# Shaping a minibinder for a phage tail assembly protein

The target is a phage tail assembly protein from Rhodobacterales.

Target sequence: MQNPALPSYCKHNTDGDQESVTVTLAKGITVGSEKRKEVTLREPTAGDNMAARQMAKGDNAVHEITLIANLADLSPEEVQTAPMRDYRRLQEALDFFNG

Starting binder sequence: QSRFDAARLAEHMSPRILAIYIAQYISRAARNPEISESYLRWILRLIEALGEQARNDPEMQREYPELRRLYEELAREVERRRQ

Structure prediction before any mutation:
């Protein structure tokens, strides 16, 4: 029985030492000078979450964006360019790891 | 928004913890060929914030130049990859 926890636009990668989820974006985000339609989030550790929380100082939106940025090797500025539809896809990928 | 300015975010962290995260950012960036100039600039801003915070911390005064050197090596490597 297949677990329906991941949407069709998310692919769980288990081949390496570190698991990740690759997210296909509908519109994409601006990274440097180009638009990217795929973003890969590595599996978060408790340390990753702590780092993002420390930077956020109680601001939940800053915490989440910072965590996603760290897991994707993107700047928080780049993550902020995501249209909300695409940002929600990133949230779903993060939620998979929390489940 | 300016809530994500590197200097502002860095002021919520001790210099020691900030230095550890900067080293981790540099290490991950070195292994990722798709690192953007925006990401490098963000790391640099964190390093600059560390230098400001470490003015009166001898351990961090020692660590700051090393992190800057590692960043400069990373930046040269990323530039080389683009050619």
């Amino acid at each position: 029985m297949q677990n329906p926890a991941l949407p069709s636009y998310c692919k769980h990668n288990t081949d390496g030492d570190q698991e990740s989820v690759t997210v296909t974006l509908a519109k994409g985000i601006t990274v440097g000078s180009e638009k990217r339609k795929e973003v890969t989030l590595r599996e978060p550790t408790a340390g990753d979450n702590m780092a993002a929380r420390q930077m956020a100082k109680g601001d939940n939106a800053v915490h989440e964006i910072t965590l996603i940025a760290n897991l994707a090797d993107l700047s928080p500025e780049e993550v902020q360019t995501a249209p909300m539809r695409d940002y929600r896809r990133l949230q779903e990928a993060l939620d998979f790891f929390n489940g | 928004q300016s809530r994500f300015d590197a200097a502002r975010l860095a002021e919520h962290m001790s210099p020691r913890i900030l230095a550890i995260y900067i080293a981790q950012y540099i290490s991950r960036a070195a292994r990722n060929p798709e690192i953007s100039e925006s990401y490098l600039r963000w790391i640099l801003r964190l390093i600059e914030a560390l230098g400001e915070q470490a003015r009166n911390d001898p351990e961090m005064q020692r660590e700051y130049p090393e992190l800057r050197r590692l960043y400069e090596e990373l930046a040269r490597e990323v530039e080389r990859r683009r050619q």

Every structure and binding outcome here is a computed estimate, and none has been measured.

## The central contacts and their flanks

What happens when Y25→W and N32→E are made together? Binder Y25 lies against target M55 and N70 and hydrogen-bonds to the latter, while binder N32 hydrogen-bonds to target D73.

Prediction: The calculation strongly disfavors the pair and finds no reliable binding arrangement. Tryptophan may be too bulky, or glutamate may repel target D73, but their effects cannot be separated. The starting binder remains the working design.

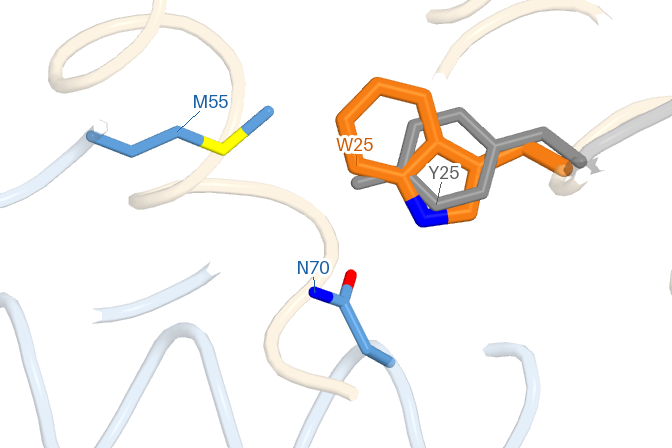
Y25→W overlaid on the earlier pose near target M55 and N70, with the old side chain gray, the new one orange and target residues blue. Throughout, dashed lines are the polar contacts of just the one model drawn; the discussion ignores those that don't recur across predictions.

How about Y21→L, where the tyrosine touches target A51 and hydrogen-bonds to target Q54?

Prediction: Leucine is predicted to improve binding and is carried forward. It keeps the A51 contact, and binder H12, W42 and L46 gain contacts with target M55, although binder Y25 loses its M55 contact and N70 hydrogen bond. A smaller hydrophobic side chain may let the surfaces settle together differently.

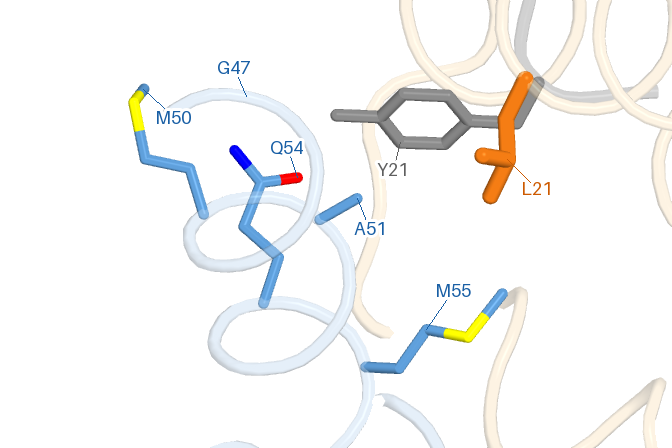
Y21→L beside target A51, Q54 and M55.

What follows from combining F4→I and L9→F? Binder F4 nestles among target V62, I65, P76 and Q80, and binder L9 meets target M55.

Prediction: This step is predicted to be very damaging and is dropped. No convincing complex emerges. Either substitution could spoil the fit, despite both being hydrophobic.

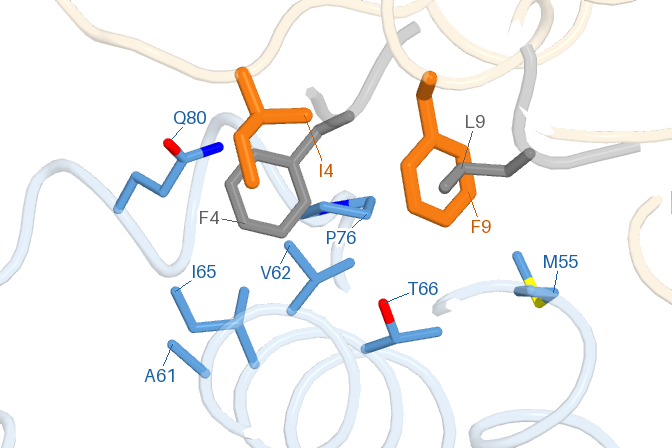
F4→I and L9→F with target M55, V62, I65, P76 and Q80.

What of R3→K with I17→E? Binder R3 forms a salt bridge with target D59 and touches target V62, while binder I17 only grazes target Q54.

Prediction: The pair is predicted to weaken binding and is set aside. Lysine preserves both contacts and glutamate hydrogen-bonds to target Q54, but binder L46 leaves target M55. The new bond may not repay the cost of drawing a charge out of water.

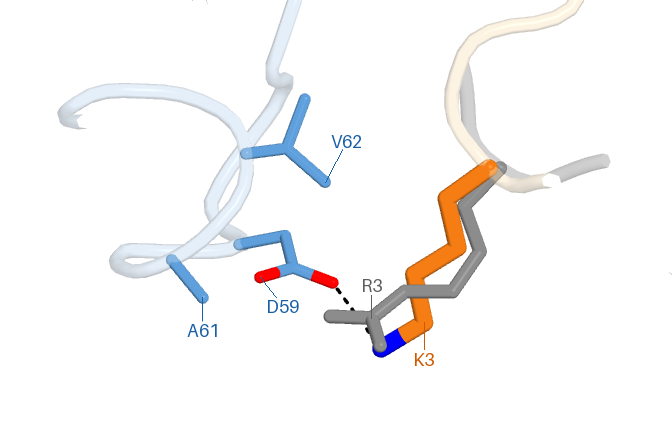
R3→K near target D59 and V62.

Binder R28 rests against target R42, placing two positive charges close together. What does R28→D do?

Prediction: It is predicted to impair binding severely, so arginine stays. The variant has no dependable docking position. Target D73 is also nearby, so aspartate may introduce a new repulsion while giving up arginine's reach.

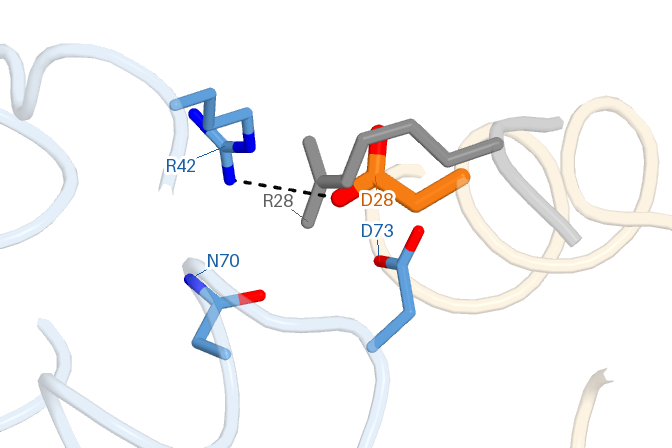
R28→D among target R42, N70 and D73.

In a binder loop, S14 just brushes target Q54. How does S14→Q fare?

Prediction: Glutamine is favored by the calculation and joins the working design. It too only brushes Q54, so the contacts do not explain the gain.

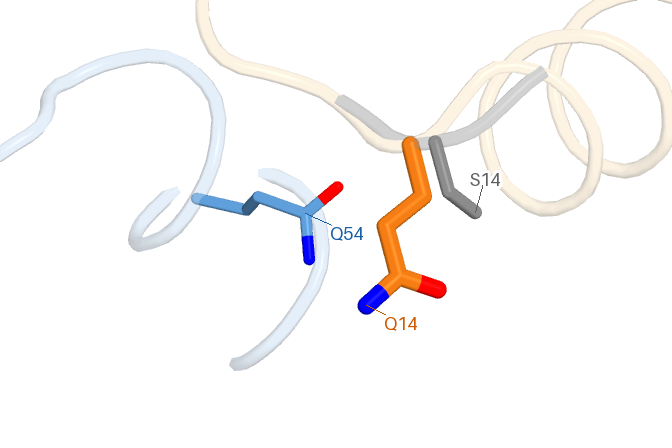
S14→Q beside target Q54.

Binder L21, in the second helix, sits against target A51. What happens with L21→G?

Prediction: Glycine is predicted to diminish binding sharply, and leucine is retained. The binder can no longer be placed with confidence, probably because glycine removes hydrophobic packing and makes the helix less stable.

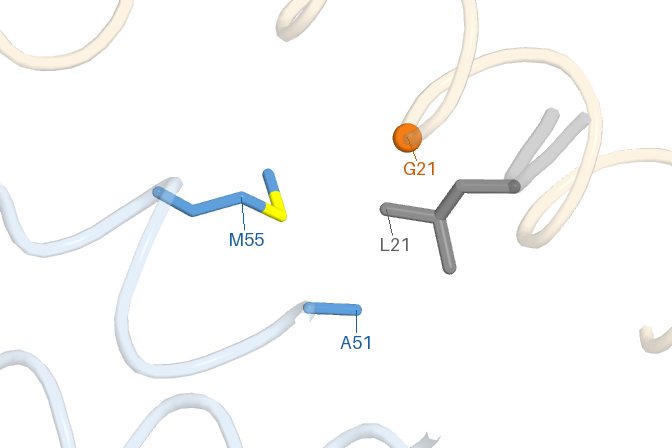
L21→G near target A51 and M55.

## The binder's second and third helices

Binder Y39 leans on the target loop at D73 and L74. What does Y39→R bring?

Prediction: Arginine is predicted to strengthen binding greatly and is adopted. It retains both contacts and hydrogen-bonds to target N70 and the L74 backbone. Binder Y25 regains its N70 bond, and binder I35 meets target D73. Arginine's long reach and hydrogen-bond donors seem to suit this oxygen-rich patch, outweighing losses that include the salt bridge from binder E34 to target R36.

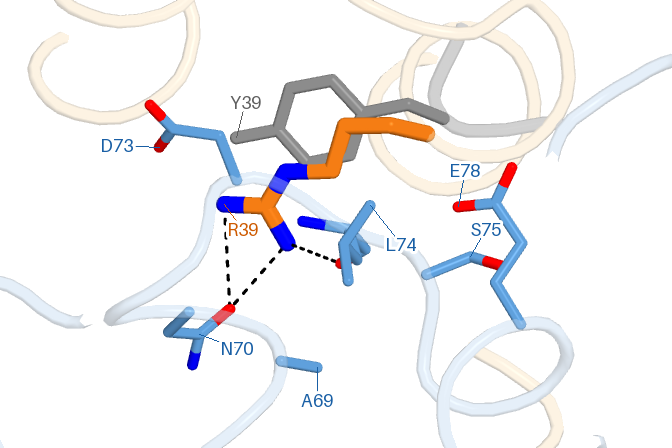
Y39→R with target N70, D73 and L74.

One helical turn along, binder W42 covers target P76. What about W42→Y?

Prediction: Tyrosine is predicted to be tolerated, with no clear gain, so tryptophan stays. The P76 contact persists, suggesting that either aromatic side chain can serve against the proline.

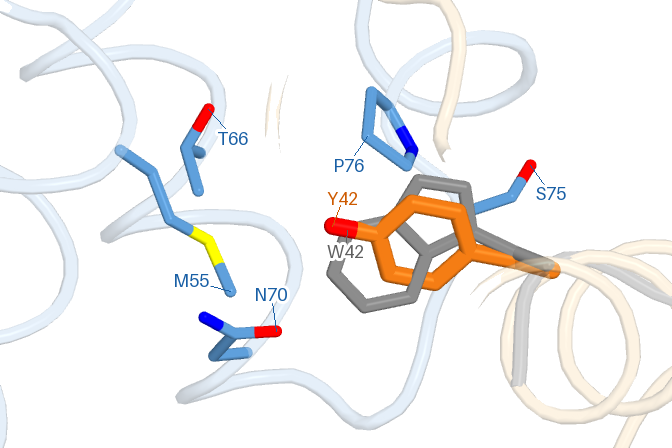
W42→Y near target M55 and P76.

How does L21→I turn out, exchanging the leucine against target A51 for its isomer?

Prediction: The calculation heavily disfavors it, and it is discarded. Isoleucine still touches A51, and binder W42 and L46 gain contact with target M55, but binder H12 loses its hydrogen bond to the M55 backbone. Branching closer to the main chain may alter the fit, though these contacts hardly explain so large a penalty.

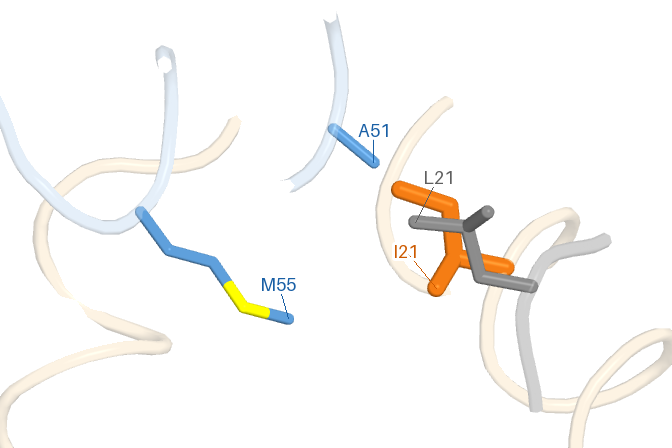
L21→I beside target A51 and M55.

Binder I17 makes only glancing contact with target Q54. What comes of I17→N?

Prediction: Computed binding is essentially unchanged, and isoleucine remains. Asparagine finds no lasting partner on the target, so the original contact probably contributes little.

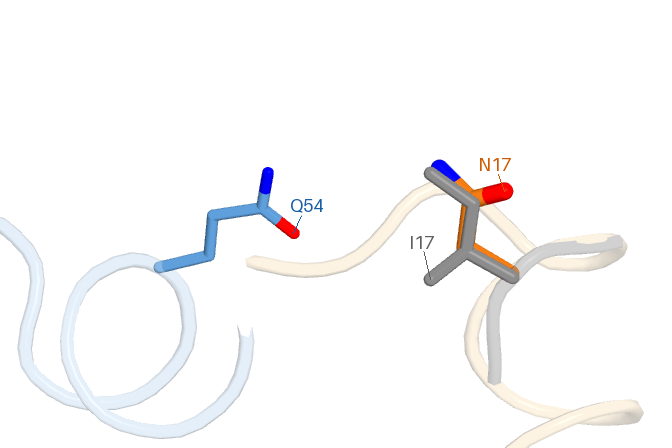
I17→N near target Q54.

What if R28→N and L46→M arrive together? Binder R28 still adjoins the positive target R42, while binder L46 now has no consistent target contact.

Prediction: The pair is predicted to boost binding, and both enter the working design. Asparagine touches target R42, and methionine reaches target M55. A neutral residue may avoid the repulsions that arginine and aspartate each face, while methionine may add useful packing. This step cannot apportion the credit.

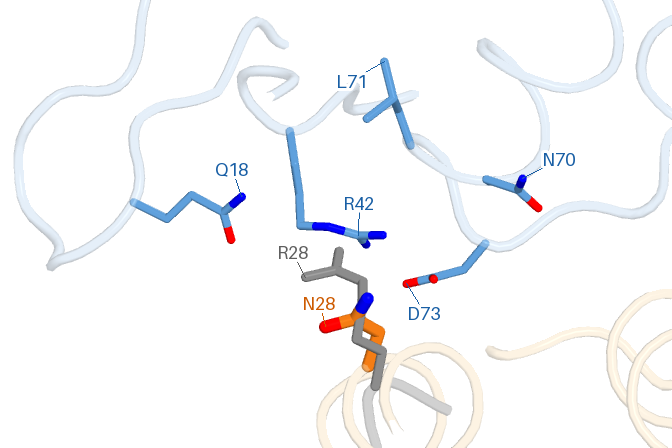
R28→N among target R42, N70 and D73.

## Along the target's loops and hydrophobic patch

Binder H12 touches target M55 and K57, hydrogen-bonds to the M55 backbone and makes a backbone hydrogen bond with target Q54. What does H12→L change?

Prediction: Leucine is predicted to impair binding and is not kept. The packing survives but both hydrogen bonds disappear, suggesting that histidine supplies more than bulk.

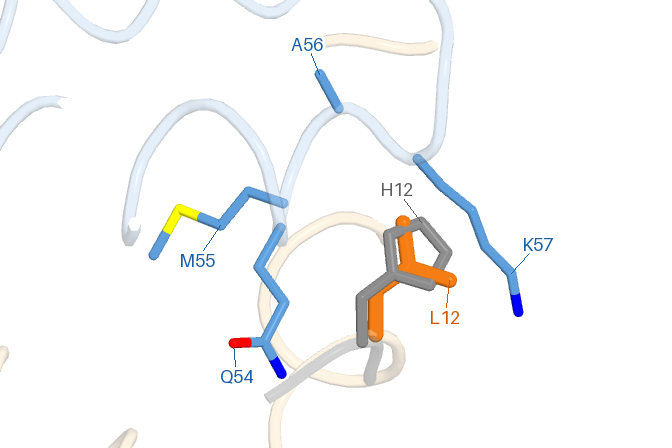
H12→L beside target Q54, M55 and K57.

Binder N32 hydrogen-bonds to target D73. How does N32→H compare?

Prediction: The calculation has no real preference, and asparagine stays. Histidine lies against D73 without the hydrogen bond, so that bond appears replaceable.

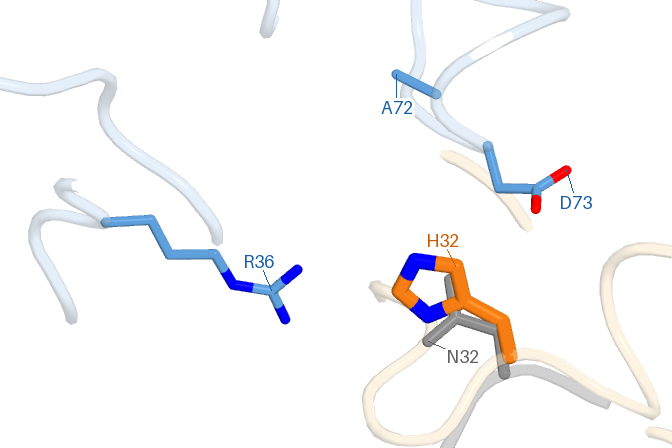
N32→H near target R36, A72 and D73.

What happens with F4→D, where the ring contacts target V62, I65, P76 and Q80?

Prediction: Aspartate is predicted to weaken binding and is rejected. It holds no stable target contact, and the binder shifts. Binder R3 loses target D59 and V62, and binder L9 loses target M55. New contacts, including a salt bridge from binder R39 to target D73, apparently cannot compensate. The ring probably anchors this end on a largely hydrophobic patch ill suited to a charge.

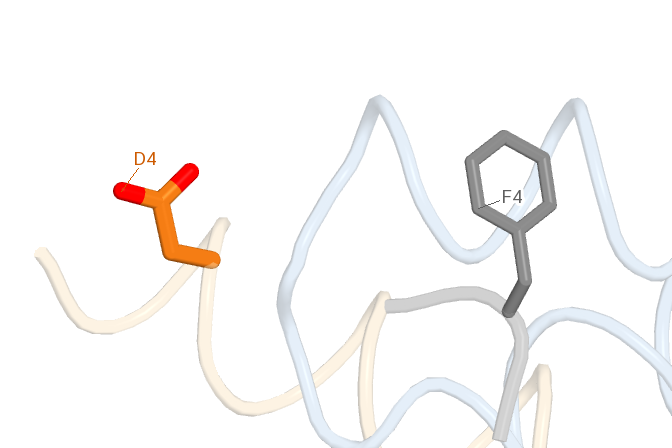
F4→D with the old binder overlaid on the new pose and no target residue close enough to draw.

Binder R3 pairs with target D59 and touches target V62. What is the effect of R3→M?

Prediction: Methionine is predicted to be tolerated without advantage, leaving the working design unchanged. It keeps the V62 contact without the salt bridge, which suggests that the charge pair is dispensable.

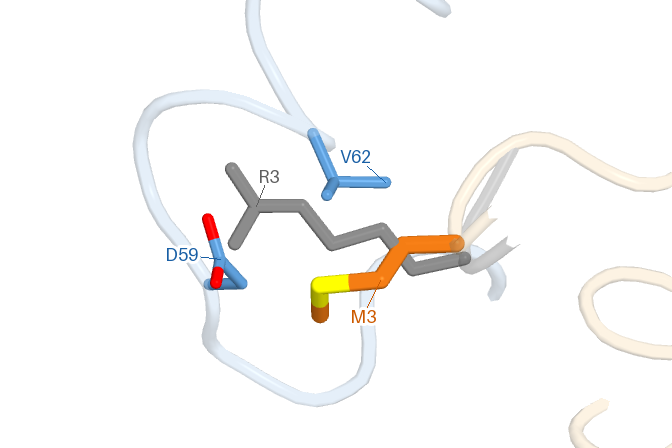
R3→M beside target D59 and V62.

And N32→Y, replacing the asparagine that hydrogen-bonds to target D73?

Prediction: Tyrosine is predicted to be highly damaging and is left out. No trustworthy bound structure results. Since histidine manages without the hydrogen bond, the larger ring is the likelier problem.

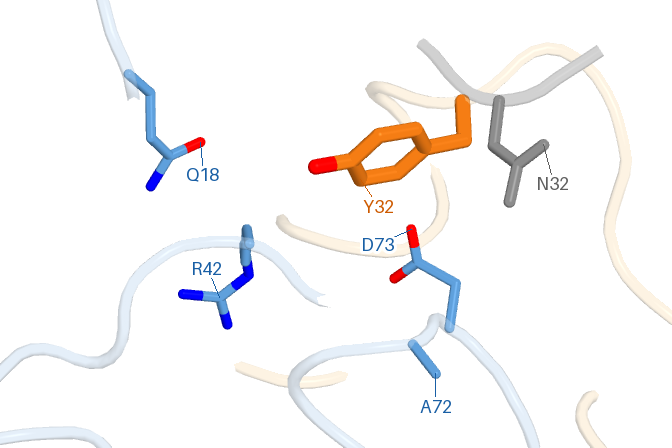
N32→Y near target R42, A72 and D73.

Binder R39 lies across target N70, D73 and L74, hydrogen-bonding to N70 and the L74 backbone. What does R39→P do?

Prediction: Proline is predicted to diminish binding greatly, so arginine remains. Proline touches target D73, L74 and S75 but makes neither hydrogen bond. Farther away, binder H12 loses its hydrogen bonds and binder D5 approaches the likewise negative target E77. Lost donors and a distorted third helix could both contribute.

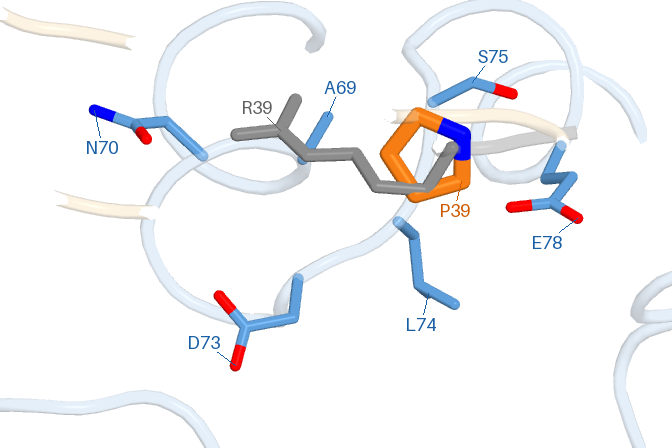
R39→P with target N70, D73, L74 and S75.

## What this target wants

The best design carries S14→Q, Y21→L, R28→N, Y39→R and L46→M. Its interface is confidently modelled, and it is predicted to bind far better than the starting binder.

Final binder sequence: QSRFDAARLAEHMQPRILAILIAQYISNAARNPEISESRLRWILRMIEALGEQARNDPEMQREYPELRRLYEELAREVERRRQ

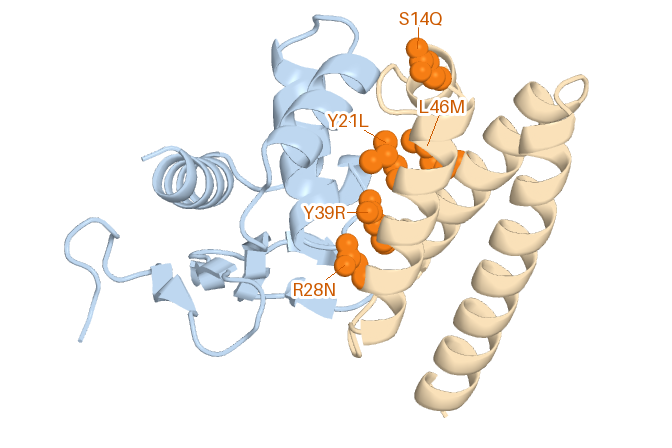
The final complex, with the target pale blue, the binder pale orange and side chains that differ from the start as orange spheres.

The predictions favor carefully shaped hydrophobic contacts: phenylalanine at binder position 4 against target V62, I65 and P76, leucine at 21 against target A51, and tryptophan or tyrosine at 42 over target P76. Binder L9, M13, Y25 and M46 gather around target M55.

For polar contacts, they favor arginine at binder position 39, bonding to target N70 and the L74 backbone, and histidine at 12, bonding to the target M55 backbone. Neutral N28 is favored together with M46 in the binder, and glutamine at 14 helps for reasons that remain unclear. Binder position 32 accepts asparagine or histidine, and positions 3 and 17 allow some latitude.

In the binder, the calculations argue against aspartate at 4 or 28, leucine at 12, glycine or isoleucine at 21, tyrosine at 32 and proline at 39.